# Designing a nanobody against a SpoIIAA-like protein from Lutibacter

Target sequence: MSKLKSFYIILSESNLVIEHHQGTLNVDSYIKFKKQLLEDPLFKTNMNYYIHLKDVFFSTTKPDIKKYIKYMASIYDIIGNRKLALVTSTPNQVVPITIYKSLEGDLNQESKIFSTTEMALHWLNIDDESIESIINTISEYK

Starting nanobody, numbered sequentially rather than by an antibody scheme: QVQLQESGGGLVQPGGSLRLSCAASGTNLGISQVGWYRQAPGKERELVASISGGGIIFYAESVEGRFTISRDNVKNTLYLQMNSLKPEDTAMYYCRDLNTLSWGQGTQVTVSS

All structures here, and all verdicts on whether binding rises, falls or holds, are computed rather than measured.

## Round 1

What does Gly54→Val/Leu98→Ile in the binder do to predicted binding?

Result: Nothing notable. In CDR2, Val54 trades glycine's backbone hydrogen bonds to the target's Tyr8 and Asp40 for packing against Asp40. In CDR3, Leu98 only grazes the target, whereas Ile98 rests against its Ile9 and Tyr141. However, the binder's Gln33 loses its packing on target Ile9, and its Ser52 lets go of Tyr8. Gains and losses may cancel, and the starting design remains the current lead.

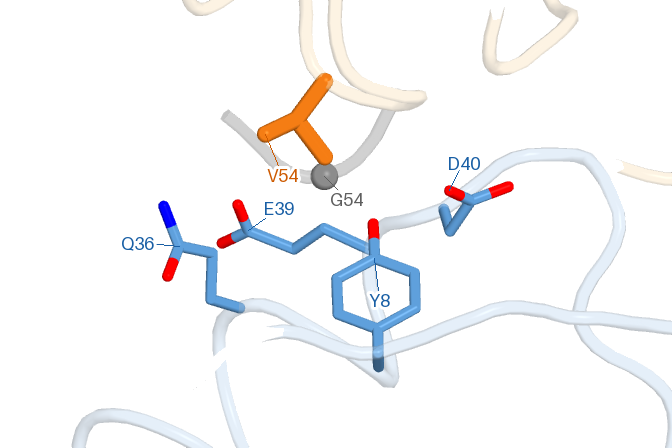
Gly54→Val, with the old residue in gray, the new in orange, and target Tyr8, Gln36, Glu39 and Asp40 in blue. Only one of the repeated predictions is pictured each time, with dashes for its possible hydrogen bonds; only those that persist from model to model count as bonds in the text.

## Round 2

What does Gly54→Val alone do to the binder's computed affinity?

Result: Nothing meaningful. Valine lies against the target's Glu39 and Asp40, but glycine's hydrogen bonds disappear. So do the hydrogen bonds from binder Ser52 to target Tyr8 and from binder Gly53 to target Asp40. The new packing seems only to offset these losses, and the mutation is not kept.

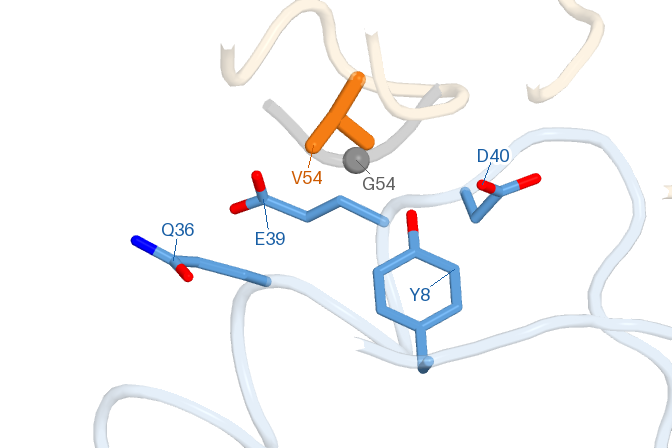
Gly54→Val beside target Tyr8, Gln36, Glu39 and Asp40.

## Round 3

Is the Gly54→Tyr/Asn99→Asp version predicted to bind better than the current lead?

Result: No, it is far poorer and is dropped. No reliable bound structure emerges. Tyrosine may be too bulky where glycine meets the target's Tyr8 and Asp40, while aspartate puts a charge where CDR3's Asn99 touches the target's hydrophobic Leu42. Either could be responsible.

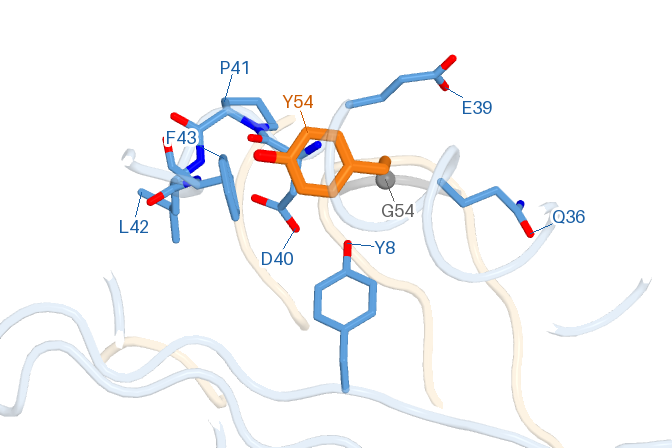
Gly54→Tyr laid onto the earlier design's pose, near target Tyr8, Gln36 and Glu39 to Phe43.

## Round 4

How does Gly54→Val/Leu98→Ile/Asn99→Ser affect modelled affinity?

Result: It raises it, and this variant becomes the current lead. Val54 packs against the target's Glu39 and Asp40, and Ile98 against its Ile9, although the binder's Ser52 and Ile56 lose their hold on target Tyr8. Where Asn99 leans on target Leu42, Ser99 only brushes that residue and the stretch from Ile10 to Ser12.

Serine is the sole difference from round 1, so it appears to tip the balance in this combination. Its light contacts do not show why, but a smaller side chain may let CDR3 settle against the target's strand.

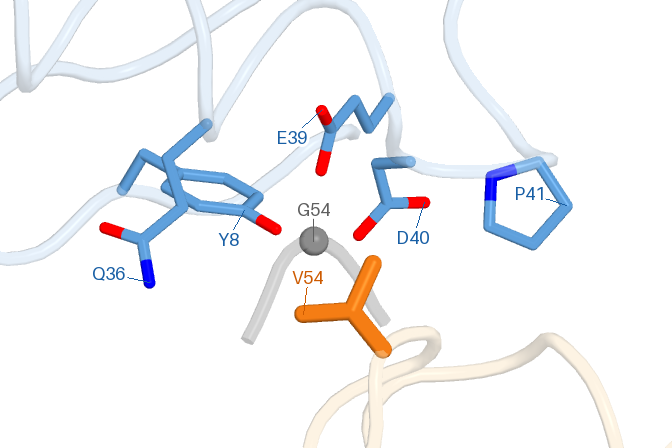
Gly54→Val among target Tyr8, Gln36, Glu39, Asp40 and Pro41.

## Round 5

Is the target expected to be bound less tightly after Ile56→Val/Ser99→Arg?

Result: Yes, much less tightly, so neither mutation stays. Val56 in CDR2 keeps isoleucine's contact with the target's Gln36 and adds Tyr8, while Arg99 lies against its Leu42. The binder's Ser50 and Ser52 gain contacts, but its Ile31 comes away from target Leu42 and its Leu101 from target Leu11. The long, charged arginine may disrupt this hydrophobic packing, though valine's part cannot be separated.

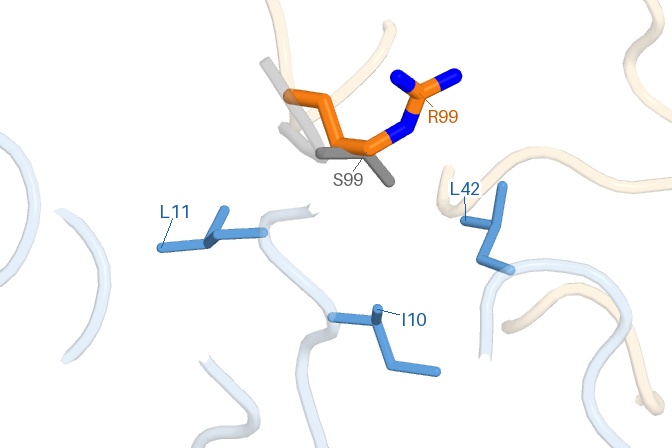
Ser99→Arg near target Ile10, Leu11 and Leu42.

## Round 6

What does Arg96→Gly/Ile98→Thr do to predicted binding?

Result: It weakens binding, and the current lead stands. Arg96 in CDR3 hydrogen-bonds to Ser133 and Thr137 on a target helix, which glycine cannot reach. Thr98 still meets target Ile9, but with a smaller, more polar side chain, and binder Ile31 loses target Leu42. A new salt bridge from framework Arg45 to target Glu140 and renewed contact between binder Ser52 and target Tyr8 evidently fail to compensate. Both mutations may contribute.

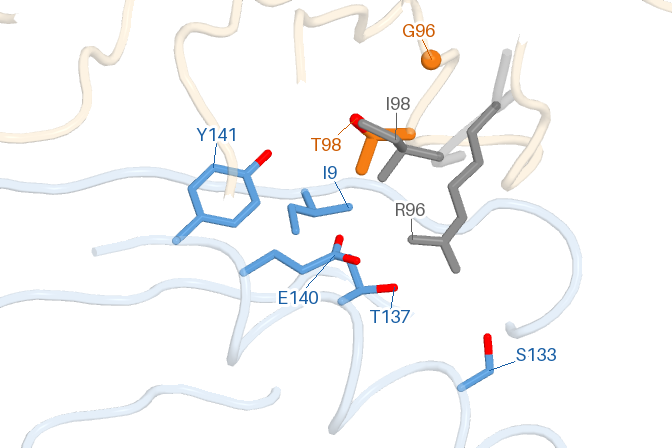
Arg96→Gly/Ile98→Thr with target Ile9, Ser133, Thr137, Glu140 and Tyr141.

## Round 7

What does Gln33→Leu do to the binder's computed affinity?

Result: It raises it, and Leu33 joins the current lead. Gln33 in CDR1 hydrogen-bonds to the backbone of the target's Tyr8 and Ile10 and packs against Ile9. Leucine keeps only the packing. Meanwhile, framework Tyr37 gains a hydrogen bond to target Glu140, and binder Ile98 reaches target Tyr141. Burying a polar amide costs it its bonds to water, so a hydrophobic partner for Ile9 may be the better bargain.

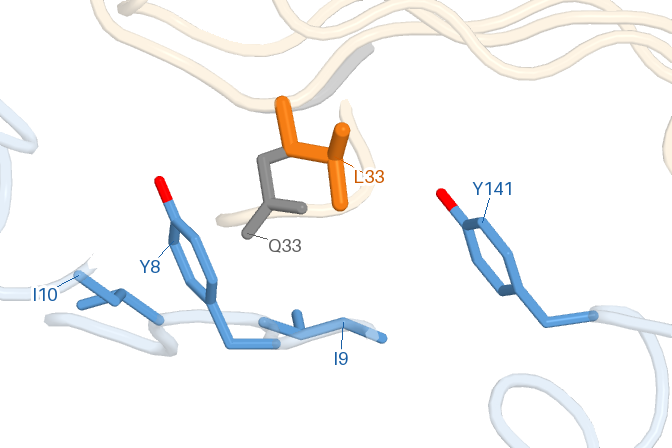
Gln33→Leu beside target Tyr8, Ile9, Ile10 and Tyr141.

## Round 8

Is the Ser52→Asn version predicted to be a better binder than the current lead?

Result: Yes, and it takes over as the current lead. Ser52 in CDR2 now hardly reaches the target's Tyr8, whereas asparagine hydrogen-bonds to it. Binder Val54 also picks up packing on target Glu39, though binder Ile98 slips off target Tyr141. The slightly longer, neutral side chain probably spans a gap that serine bridges only in some variants.

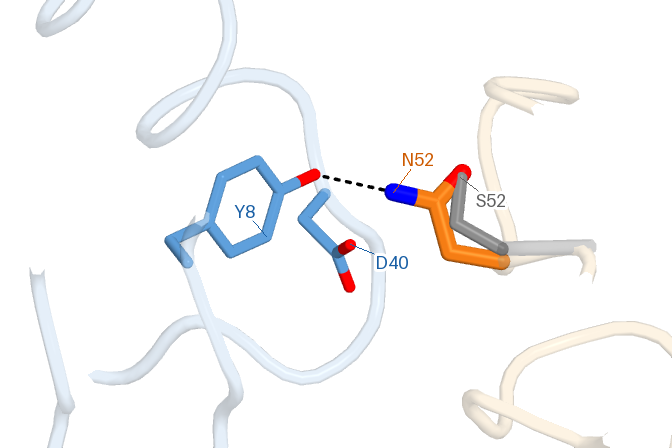
Ser52→Asn next to target Tyr8 and Asp40.

## Round 9

How does Gly53→Ser/Phe58→Tyr/Leu101→Gly affect modelled affinity?

Result: It reduces it sharply, and the variant is set aside. There is no trustworthy bound structure to inspect. In the current lead, Gly53 skims the target's Asp40 and Pro41, Phe58 in CDR2 rests on its Tyr141, and Leu101 in CDR3 packs against its Leu11. Removing the leucine side chain or restricting CDR2 at Gly53 could be costly, but this round cannot apportion the loss.

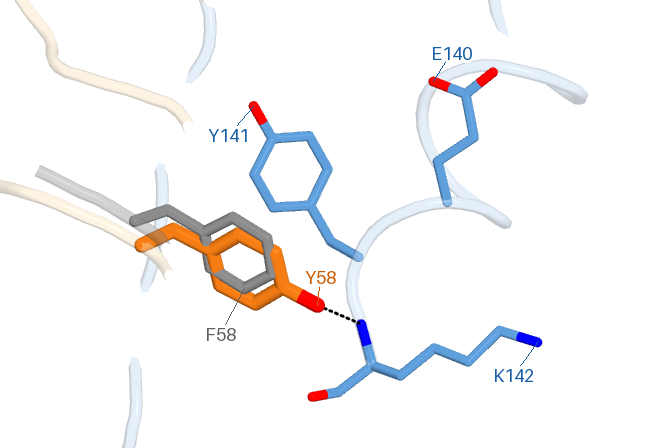
Phe58→Tyr near target Glu140, Tyr141 and Lys142.

## Round 10

Is the target expected to be held less tightly after Ser99→Thr?

Result: Yes, less tightly, so serine stays. In the current lead, Ser99 hydrogen-bonds to the backbone of the target's Ile10. Threonine loses that bond and leans on target Leu42 instead, while binder Leu101 parts from target Leu11. Even an extra methyl group seems enough to unsettle CDR3. Asparagine and arginine also lie against Leu42 from this position, suggesting that a close fit to the strand matters more than that contact.

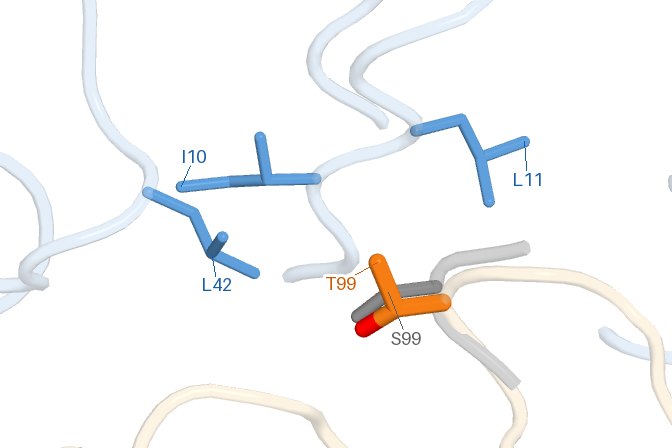
Ser99→Thr with target Ile10, Leu11 and Leu42.

## Round 11

What does Leu101→Ile do to predicted binding?

Result: It weakens binding greatly, and leucine is retained. Leu101 packs against the target's Leu11, but isoleucine merely grazes its Ser133. The binder also loses Arg96's hydrogen bond to Ser133 and Ile98's packing on target Ile9. Isoleucine is the same size as leucine but branches nearer the backbone, so shape appears to matter here, with effects across CDR3.

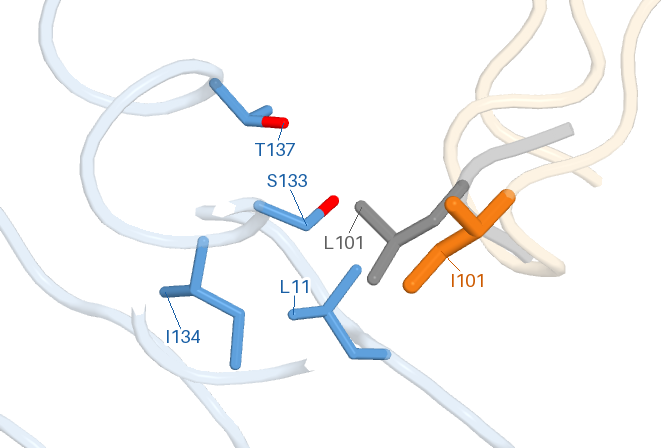
Leu101→Ile among target Leu11, Ser133, Ile134 and Thr137.

## Round 12

What does Asn52→Glu do to the binder's computed affinity?

Result: It lowers it steeply, and asparagine stays. The hydrogen bond to the target's Tyr8 vanishes, and glutamate places a negative charge close to the target's Asp40. Binder Val54 comes off target Glu39 and Asp40, and binder Phe58 off target Tyr141. Repulsion probably pushes CDR2 away from this acidic patch.

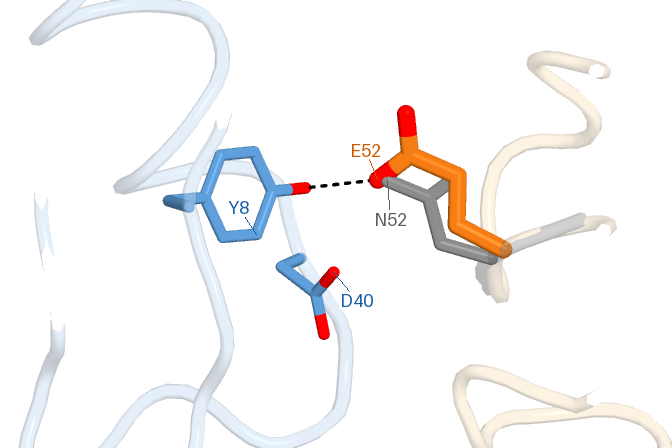
Asn52→Glu near target Tyr8 and Asp40.

## Round 13

Is the Val54→Asn version predicted to outperform the current lead?

Result: No, they are on par, and valine stays. Asparagine gives up packing on the target's Glu39, keeps it on Asp40, and hydrogen-bonds to Tyr8 and the backbone of Gln36. These bonds may only repay the cost of shedding water. With round 2, this suggests that the position tolerates quite different residues of modest size.

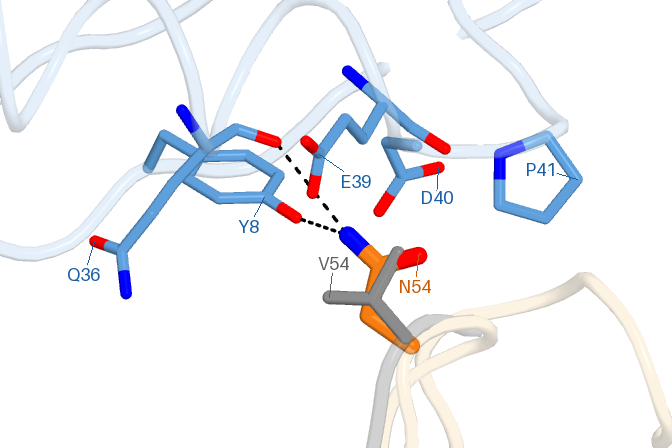
Val54→Asn with target Tyr8, Gln36, Glu39, Asp40 and Pro41.

## Round 14

How does Ile98→Tyr affect modelled affinity?

Result: It reduces it drastically, so isoleucine remains. Ile98 packs against the target's Ile9, whereas the tyrosine variant yields no dependable bound structure. The ring may simply be too large for the space between target Ile9, Thr137 and Tyr141.

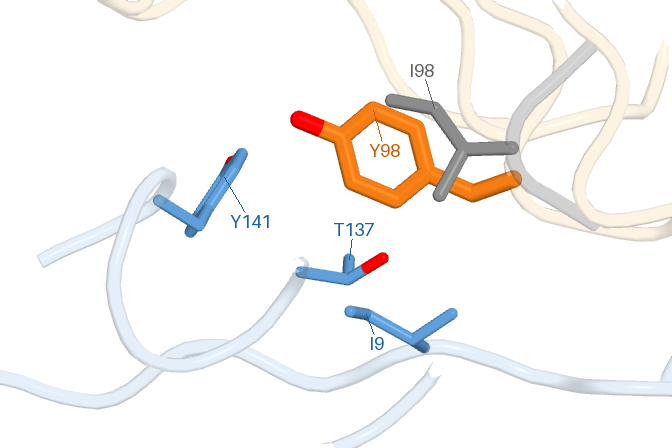
Ile98→Tyr beside target Ile9, Thr137 and Tyr141.

## Round 15

Is the target expected to be bound less tightly after Ser32→Thr?

Result: No, about equally tightly, and the current lead is unchanged. Either residue at this CDR1 position only brushes the target's Leu42, so the added methyl group seems to have little to work with. Binder Ile98 loses its packing on target Ile9, with no clear effect on the outcome.

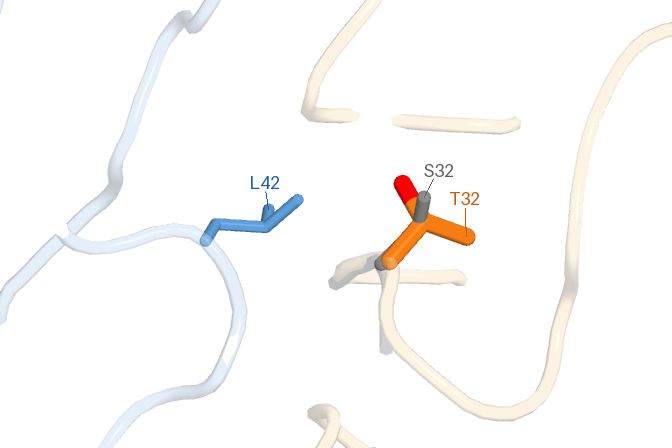
Ser32→Thr near target Leu42.

## Round 16

What does Leu29→Val/Phe58→Tyr do to predicted binding?

Result: It strengthens binding, and both mutations enter the current lead. Neither leucine nor valine at CDR1 position 29 makes lasting contact with the target. Tyr58 preserves phenylalanine's packing on the target's Tyr141 and adds a hydrogen bond to the backbone of its Lys142. That bond is a plausible source of the gain, but an indirect effect of Val29 cannot be excluded. Tyr58 is evidently tolerated, which points suspicion in round 9 toward Gly53→Ser or Leu101→Gly.

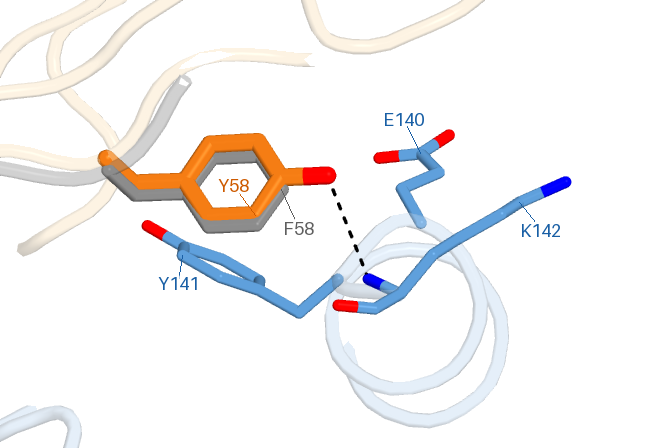
Phe58→Tyr alongside target Glu140, Tyr141 and Lys142.

## The final design

The best design overall carries Leu29→Val/Gln33→Leu/Ser52→Asn/Gly54→Val/Phe58→Tyr/Leu98→Ile/Asn99→Ser. It is predicted to bind far better than the starting nanobody, and its interface is modelled with confidence.

Final sequence: QVQLQESGGGLVQPGGSLRLSCAASGTNVGISLVGWYRQAPGKERELVASINGVGIIYYAESVEGRFTISRDNVKNTLYLQMNSLKPEDTAMYYCRDISTLSWGQGTQVTVSS

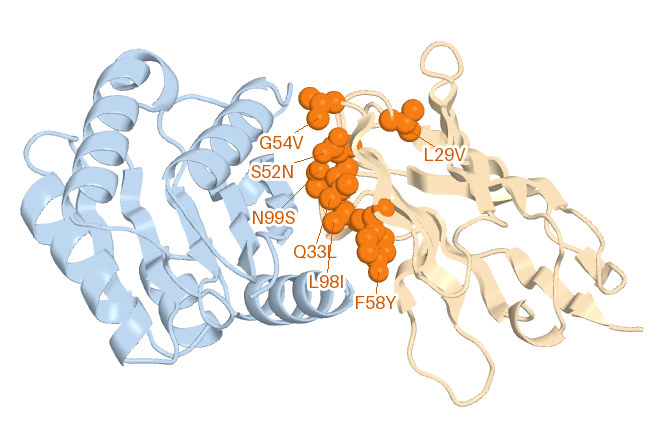
The whole final complex, with the target in pale blue, the binder in pale orange, and side chains that differ from the start as orange spheres.

## What this target wants from a binder

Along the target's strand from Tyr8 to Leu11, the predictions favor closely fitted side chains. Binder Leu33 and Ile98 supply aliphatic packing for Ile9, Leu101 meets Leu11, and the small Ser99 hydrogen-bonds to the backbone of Ile10. Nearby, binder Ile31 covers the target's Pro41 and Leu42.

Around the target's Tyr8, Glu39 and Asp40, they favor a neutral hydrogen-bonding asparagine at binder position 52. Position 54 is more forgiving, with valine matching glycine in one comparison and asparagine in another.

At the target's C-terminal end, the favored design uses Arg96 to hydrogen-bond to Ser133 and Thr137 and form a salt bridge with Glu140. Binder Tyr37 and Leu47 also engage Glu140, Ser50 hydrogen-bonds to Tyr141, and Tyr58 offers a ring to Tyr141 and a hydroxyl to the backbone of Lys142.

In the binder, the predictions argue against a negative charge at 52, a large aromatic ring at 98, isoleucine at 101 and, probably, anything larger than serine at 99. Tyrosine at 54, serine at 53, and glycine at 96 or 101 are suspect too, though each is tested only alongside other mutations.